Scientist: The target is a TauD/TfdA-like domain-containing protein from Sphingomonadales: MATQTTRSGPVPPHPVHSDGASLQSVDRGEIRAAIERHGAVLLRGFATTVEDFGDLGLDLCSAPSYNESPHREVLQGESSVQTVNLGVDPFPLHPELSREPWRPDLAMFACFDPPEVGGQTNICDGIAIAENLPAEVQSQLANGNLFYIRPASPEMLRFWLGTDTPDDALLNNPPETCPYWFRRSGDRILRGFTRPALEPTLFGHGKAFANFVLFARDYLRMPNIPLLDGKPISDDMVDDIRSTARALTYSHEWQQGDVVLLDNSRFMHGRKAIASAENRRIATFFGYLKGIERREGEPPDPIWRRETFIPPDLPEGT

The starting design is a 63-residue minibinder: MDEEFRKKSKEVFERLKARGGKVSAREVFDETLKELGIDPNTRQARRLMFLFMLFLGELVKDA

Predicted starting complex, target first:
Amino acid sequence: MATQTTRSGPVPPHPVHSDGASLQSVDRGEIRAAIERHGAVLLRGFATTVEDFGDLGLDLCSAPSYNESPHREVLQGESSVQTVNLGVDPFPLHPELSREPWRPDLAMFACFDPPEVGGQTNICDGIAIAENLPAEVQSQLANGNLFYIRPASPEMLRFWLGTDTPDDALLNNPPETCPYWFRRSGDRILRGFTRPALEPTLFGHGKAFANFVLFARDYLRMPNIPLLDGKPISDDMVDDIRSTARALTYSHEWQQGDVVLLDNSRFMHGRKAIASAENRRIATFFGYLKGIERREGEPPDPIWRRETFIPPDLPEGT
Amino acid sequence: MDEEFRKKSKEVFERLKARGGKVSAREVFDETLKELGIDPNTRQARRLMFLFMLFLGELVKDA
Repeated sequence: MATQTTRSGPVPPHPVHSDGASLQSVDRGEIRAAIERHGAVLLRGFATTVEDFGDLGLDLCSAPSYNESPHREVLQGESSVQTVNLGVDPFPLHPELSREPWRPDLAMFACFDPPEVGGQTNICDGIAIAENLPAEVQSQLANGNLFYIRPASPEMLRFWLGTDTPDDALLNNPPETCPYWFRRSGDRILRGFTRPALEPTLFGHGKAFANFVLFARDYLRMPNIPLLDGKPISDDMVDDIRSTARALTYSHEWQQGDVVLLDNSRFMHGRKAIASAENRRIATFFGYLKGIERREGEPPDPIWRRETFIPPDLPEGT
Repeated sequence: MDEEFRKKSKEVFERLKARGGKVSAREVFDETLKELGIDPNTRQARRLMFLFMLFLGELVKDA
């Protein structure tokens, strides 16, 4: 029998309901266990405040992740909570900060003011994507490596290497804590890293398609970040990935007080176009989960897991 | 080692290609490490994967 098309429709995040309890009352161990088991969790019906949302993130994480908004709304003092981008454009599925080796483990979203029309957050299980790709695509990705390569800026070189004029000895043997490799190429220095195209997830449920490919191709229009085994990913392969992901995408309808928590190693997220941005207020928190000292492929003792880390030349998305 | 790895990887690629069938980048890399006696679970091997990806990209551009 030919393999029947695996029917794996959109699966909503695992719900945890309340009748108005404070978000402070939720058992952090129970939420951590739900993230480990399900990868996507919805807290609904809680009395959610900005402060309580931030506290939840800090209780689950060893450190918050970098927040890229220079105008992050600081609602009551410094917080790792900020509003999402206020534009109306849709965003393709991606893990948060997935073009960088210091991507967070956890992506959290809270709705304080739901949109009237549009603006659903799209959520897709990267393990389900990997399992439902056409067989030829599965085969190529199972043995494939994604390669993220770009020129290093002077700021990046100073931060990771201690100088913006590194010699070849330093480029060939960067500090053990540096997550990048380097190569001199003419008058430029290239920096990059690799990841398996289908990557084991944090909690052992399988290998996921959870990477920057769709965002780079469909939003940024950048066909070379990442490369697959040294080559741009073909339009046909990207089409297959997009179609598979689309069939498996759950579009979350926000209600006031909702909190969504995603295992960023497994689930990709995106957004539908927003018909009206007025009065919409959704906040984010990204971080590294407590108890995870190091993900496979990271350098030893990654600083971003121990403290707030501000990367030197992070482009916002352009 | 960088030049030695580059040469060996080309030799491995041509040998595997001559057998027929599909040859993946992963197979070439794994066999190259084996032939050079390099432990795949080392920092050296991770750096060589980065270089291997660059070499593959260079070959594609030249073709």

Where do they meet?

Colleague: Mainly along the binder's third helix, which lies across target strands carrying Phe147, Ile149, Trp181 and Arg183, between loops around Asn173 and Asp229. Residues numbered above 63 are always the target's. Every structure and outcome here is computed, not measured. Each candidate is compared with the template, the best design so far.

Scientist: The binder's Leu51 rests on the target's Arg183, and Gly57 grazes Gly230. What does Leu51Lys/Gly57Gln do to complex formation?

Colleague: It is predicted to be strongly disfavoured, with no reliable pose. Lysine may repel Arg183, though glutamine could also contribute.

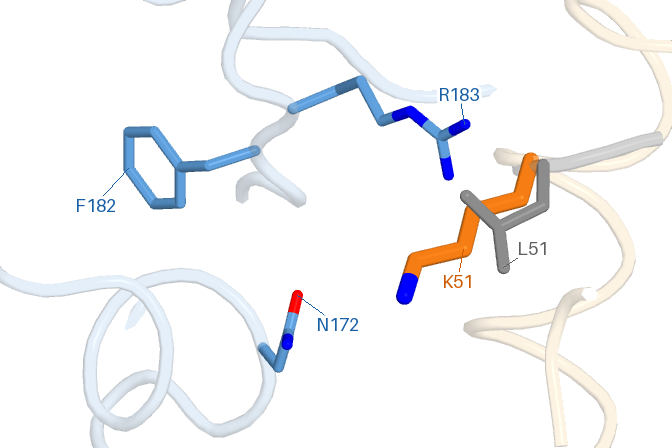
Leu51Lys overlaid on the template's pose near Phe182 and Arg183, with the old side chain gray, the new one orange and target residues blue. Each close-up shows one of several predicted models, with close polar atoms joined by dashes; some don't hold up in repeat predictions, and the text doesn't count them.

Scientist: Arg26 lies against Asn143. Does Arg26Glu/Leu51Val, which also alters that Arg183 contact, reduce affinity?

Colleague: Yes, predicted affinity falls sharply, and no convincing complex forms. The charge reversal or valine's shorter reach could be responsible.

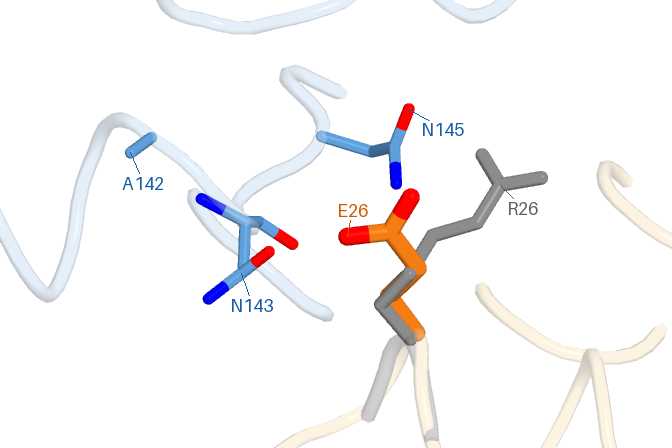
Arg26Glu overlaid on the template's pose, near Asn143 and Asn145.

Scientist: Arg43 hydrogen-bonds to Asn173 and the backbone of Pro174 and Pro175, Arg47 does so to Asn172, and both touch Trp181. Does Arg43Trp/Arg47Ile hold on more tightly?

Colleague: Seemingly not; its modelled grip loosens greatly, leaving the placement uncertain. Neither replacement is likely to reproduce arginine's hydrogen bonds to that loop.

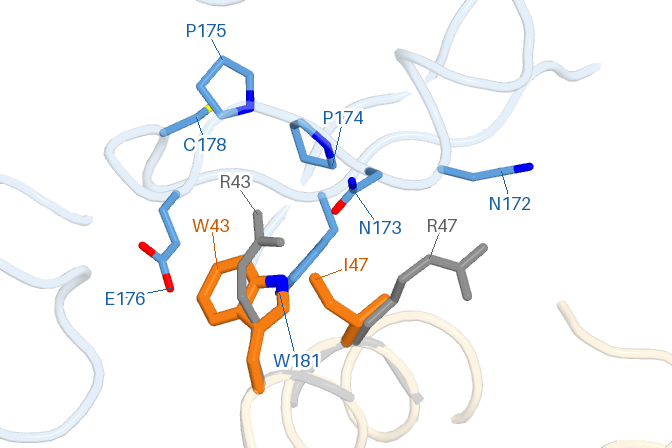
Arg43Trp and Arg47Ile overlaid on the template's pose, beside Asn172, Asn173 and Trp181.

Scientist: Leu54 sits against Phe147, Ile149 and Arg183. What is predicted for Arg43Phe/Leu54Ile, which again changes the arginine at the loop?

Colleague: Complex formation is heavily disfavoured, without a dependable pose. Phenylalanine's side chain cannot donate hydrogen bonds, and isoleucine's branching may fit poorly.

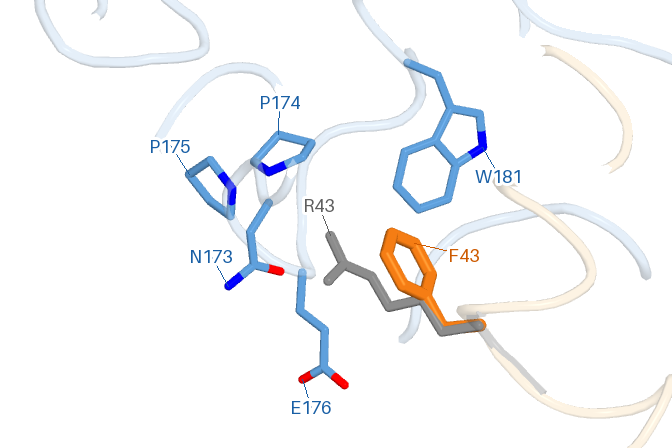
Arg43Phe overlaid on the template's pose, beside Asn173, Pro174 and Pro175.

Scientist: Met49 touches Asn145 and Thr194, Leu56 touches Asp229, and Gly57 skims Gly230. Does Met49His/Leu56Ile/Gly57Phe reduce affinity?

Colleague: No, predicted affinity increases, and this becomes the template. His49 keeps both neighbours and hydrogen-bonds to Thr194, Ile56 adds Gly230 and Lys231, and Phe57 reaches Leu227, although Leu54 loses Ile149. The hydrogen bond and wider packing plausibly help, but no single change can take the credit.

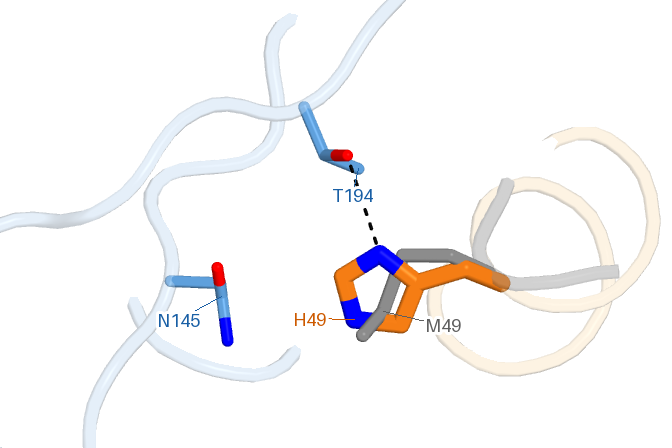
Met49His beside Asn145 and Thr194.

Scientist: Ala25 rests on Asp229, and Met53 now meets Phe147, Thr194 and Asp229. Does Ala25Tyr/Met53Ile grip more tightly?

Colleague: Seemingly not; the predicted hold is much weaker. Tyr25 keeps Asp229 and hydrogen-bonds to Asn145, and Phe57 gains Asn224, but Ile53 retains only Phe147. His49 loses Asn145 and its bond to Thr194, and Lys22 loses its salt bridge to Glu136. Tyrosine may displace His49 while isoleucine underfills its space.

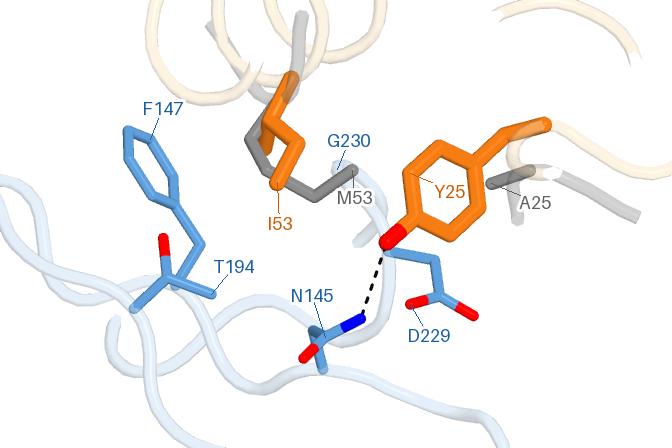
Met53Ile and Ala25Tyr among Asn145, Phe147, Thr194 and Asp229.

Scientist: Arg26 now only brushes Asn143 and Asn145, and Lys61 has no lasting contact. How does Arg26Lys/Lys61Arg affect complex formation?

Colleague: It is predicted to be favoured, so both changes carry forward. Lys26 settles against Asn143, while Arg61 still has no steady partner. The slimmer lysine may fit better, though that small difference hardly explains the gain.

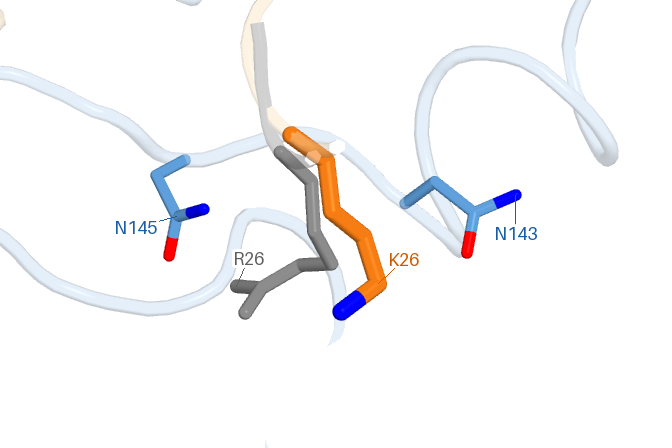
Arg26Lys beside Asn143 and Asn145.

Scientist: Phe50 nestles among Phe147, Ile149, Trp181, Phe182 and Gly192, and Arg43 still bonds to the loop. Does Arg43Ser/Phe50Tyr reduce affinity?

Colleague: Yes, computed affinity drops steeply, and the binder finds no clear position. Serine is probably too short for the loop, and tyrosine's hydroxyl may not suit a largely nonpolar pocket.

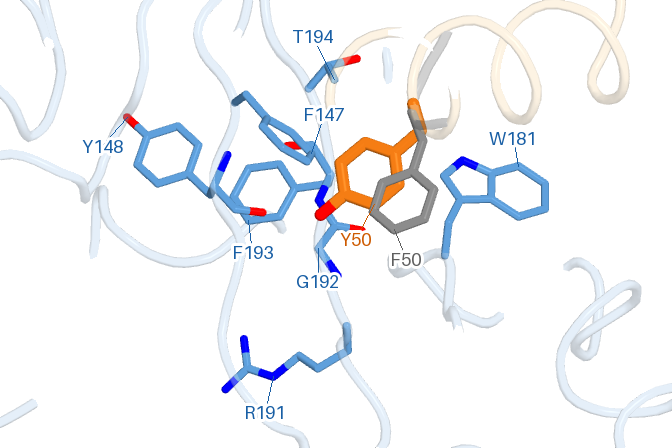
Phe50Tyr overlaid on the template's pose, among Phe147, Trp181 and Gly192.

Scientist: Lys22 barely reaches Glu136, Phe50 fills that pocket, and Ile56 lies along Asp229, Gly230 and Lys231. Does Lys22Arg/Phe50Arg/Ile56Asp hold more tightly?

Colleague: Seemingly not; the modelled grip is far looser, with no trustworthy pose. Burying arginine among aromatic rings is probably costly, and aspartate may repel Asp229.

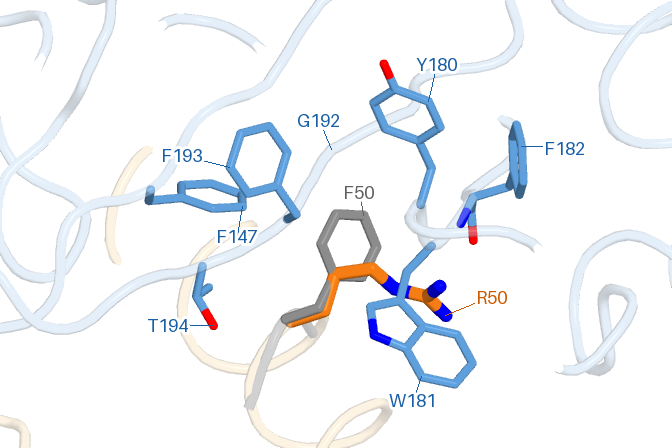
Phe50Arg overlaid on the template's pose, among Phe147, Trp181 and Phe182.

Scientist: Lys26 touches Asn143, and Met53 touches Phe147, Thr194 and Asp229. What is the prediction for Lys26Asn/Met53Glu?

Colleague: Complex formation is strongly disfavoured, and the docking is unresolved. Glutamate would put negative charge near Asp229, a likely penalty, and asparagine may fall short of Asn143.

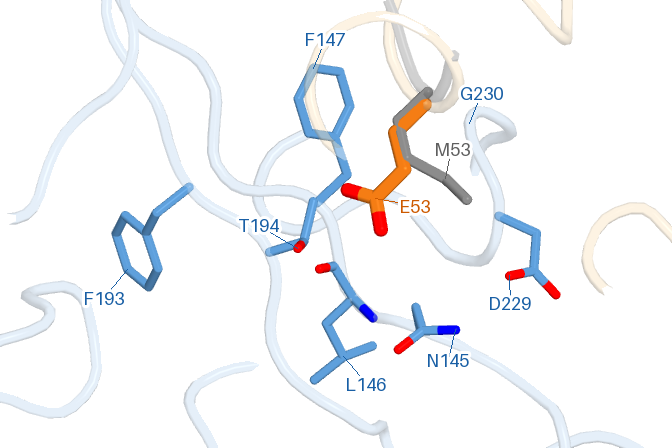
Met53Glu overlaid on the template's pose, near Phe147, Thr194 and Asp229.

Scientist: Met53 has those same neighbours, and Leu59 makes no steady contact. Does Met53His/Leu59Met reduce affinity?

Colleague: No, affinity is predicted to rise, making this the template. His53 keeps all of methionine's partners and adds Asn145, while Met59 stays off the interface. A flat ring with polar edges may suit this mixed aromatic and polar patch, though the changes are not tested separately.

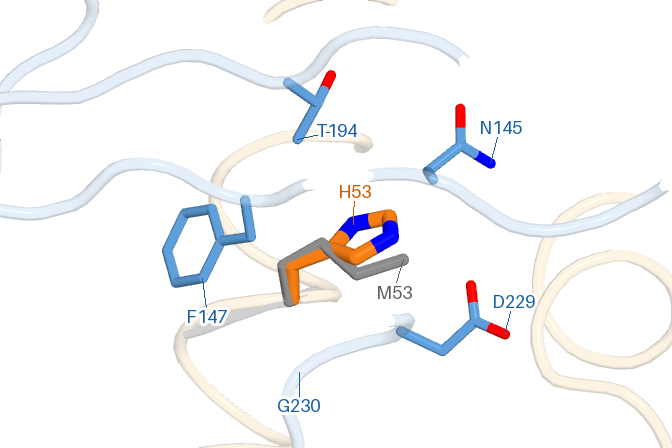
Met53His among Asn145, Phe147, Thr194 and Asp229.

Scientist: Arg47 bonds to Asn172 and leans on Trp181, but sits near the like-charged Arg183. His53 spans Asn145, Phe147, Thr194 and Asp229. Does Arg47Trp/His53Gln grip more tightly?

Colleague: Seemingly not; the predicted hold weakens greatly, and no pose is credible. Losing arginine's hydrogen bonds or histidine's ring may outweigh any relief of repulsion.

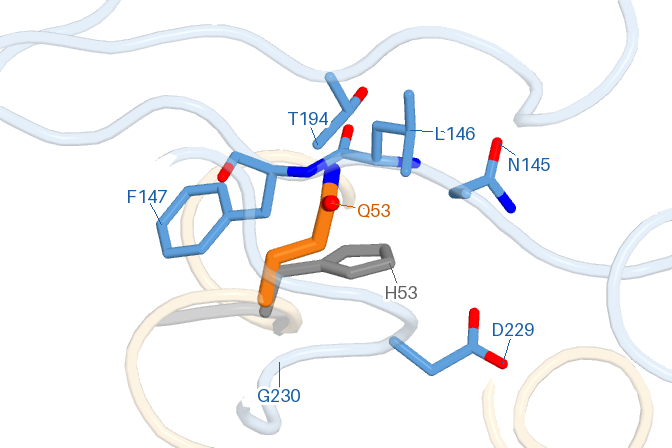
His53Gln overlaid on the template's pose, near Asn145, Phe147 and Asp229.

Scientist: With Arg47 on Asn172 and Trp181, and Ile56 against Gly230 and Lys231, what does Arg47Tyr/Ile56Glu do to complex formation?

Colleague: It is predicted to be heavily disfavoured, with no settled arrangement. Tyrosine probably cannot match arginine's bonding. Glutamate might pair with Lys231, but it would also lie near Asp229.

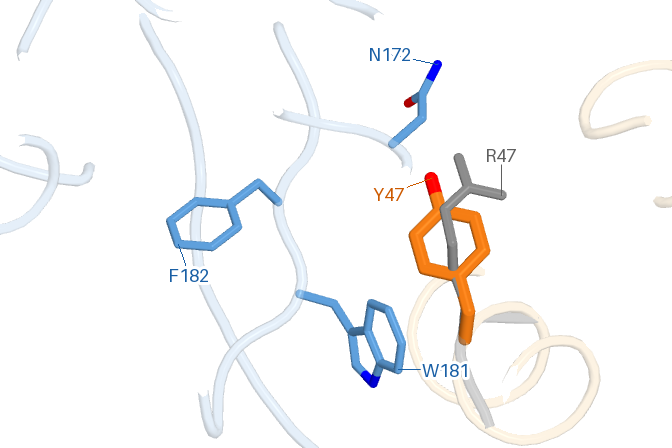
Arg47Tyr overlaid on the template's pose, beside Asn172, Trp181 and Phe182.

Scientist: Glu3 forms a salt bridge with Arg183, Arg46 grazes Trp181, and Leu54 contacts Phe147 and Arg183. Does Glu3Tyr/Arg46Asn/Leu54Val reduce affinity?

Colleague: Yes, predicted affinity falls a long way, and the binder shifts. Tyr3 has no steady partner, Asn46 bonds to the Glu307 backbone, and Val54 merely brushes the target's Val50 and Ala283. Asp2 also loses its salt bridge to Arg183, Arg43 its bond to Pro175, and Phe50 its contact with Ile149. Weaker charge pairing and a smaller side chain at 54 may together unseat the helix.

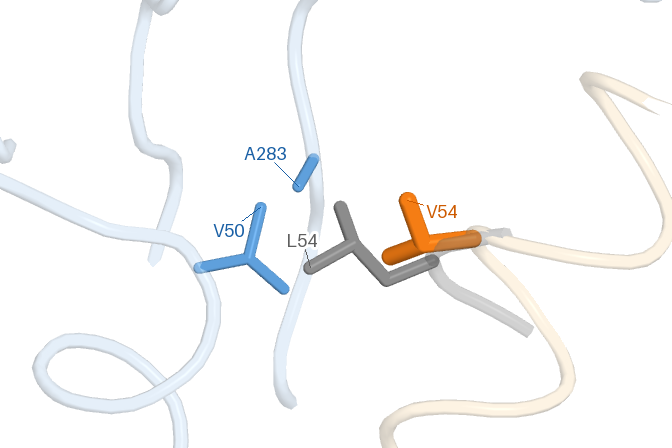
Leu54Val near the target's Val50 and Ala283, with the old binder overlaid on the new pose.

Scientist: In the template, Asp2 pairs with Arg183, Lys22 pairs with Glu136, and Phe50 occupies its pocket. Does Asp2Ala/Lys22Gln/Phe50Trp hold more tightly?

Colleague: Seemingly not; the computed grip is far weaker, with no reliable placement. The neutral replacements cannot form those salt bridges, and tryptophan may overfill the pocket.

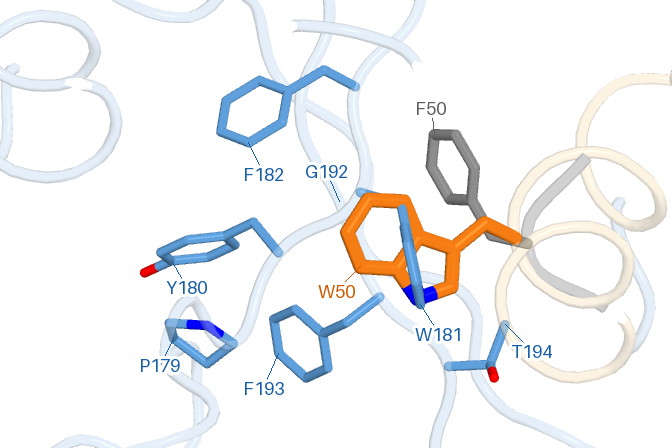
Phe50Trp overlaid on the template's pose, among Trp181, Phe182 and Gly192.

Scientist: Arg43 bonds to Asn173 and the neighbouring backbone and touches Glu176, while Phe57 rests on Leu227. What is predicted for Arg43Glu/Phe57Ile?

Colleague: Complex formation is strongly disfavoured, and no convincing pose emerges. Glutamate cannot donate to backbone carbonyls and may repel Glu176, while isoleucine may not reach Leu227.

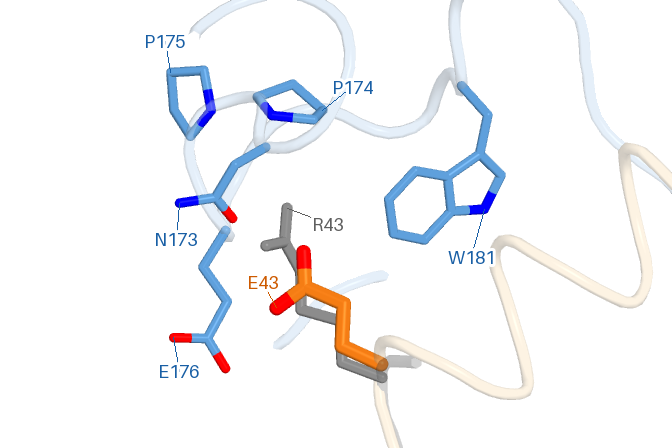
Arg43Glu overlaid on the template's pose, near Asn173, Pro175 and Glu176.

Scientist: Which design is best overall?

Colleague: The one carrying Arg26Lys/Met49His/Met53His/Leu56Ile/Gly57Phe/Leu59Met/Lys61Arg. It is predicted to bind far better than the start, with a confidently modelled interface: MDEEFRKKSKEVFERLKARGGKVSAKEVFDETLKELGIDPNTRQARRLHFLFHLFIFEMVRDA

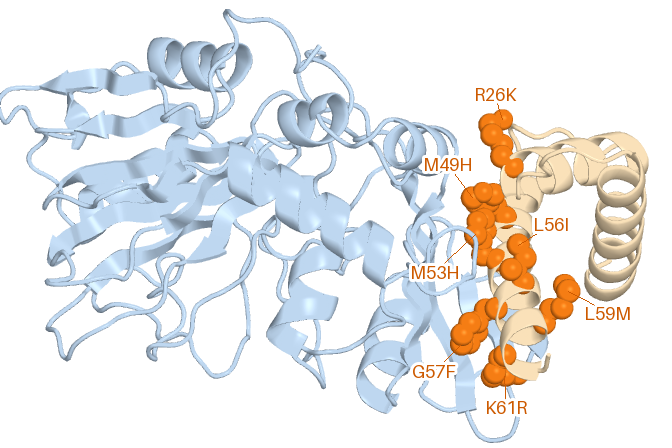
The final complex, with the target pale blue, the binder pale orange and side chains that differ from the start as orange spheres.

Scientist: So what does this target want from a binder?

Colleague: The predictions favour a third helix with arginines at 43 and 47, hydrogen-bonding to the target's loop from Asn172 to Pro175, and phenylalanine at 50 in the pocket by Phe147 and Trp181, supported by leucines at 51 and 54. They favour histidines at 49 and 53 beside Asn145 and Thr194, and nonpolar Ile56 and Phe57 against the loop from Leu227 to Lys231. At the edges, the binder's Asp2 and Glu3 pair with Arg183, Lys22 pairs with Glu136, and Lys26 rests on Asn143.

They argue against replacing Arg43, Arg47 or Phe50, putting acids at 53 or 56 near Asp229, using isoleucine or valine at 54, and giving up the positive charge at 26. Every candidate combines changes, so each preference is an inference rather than an isolated effect.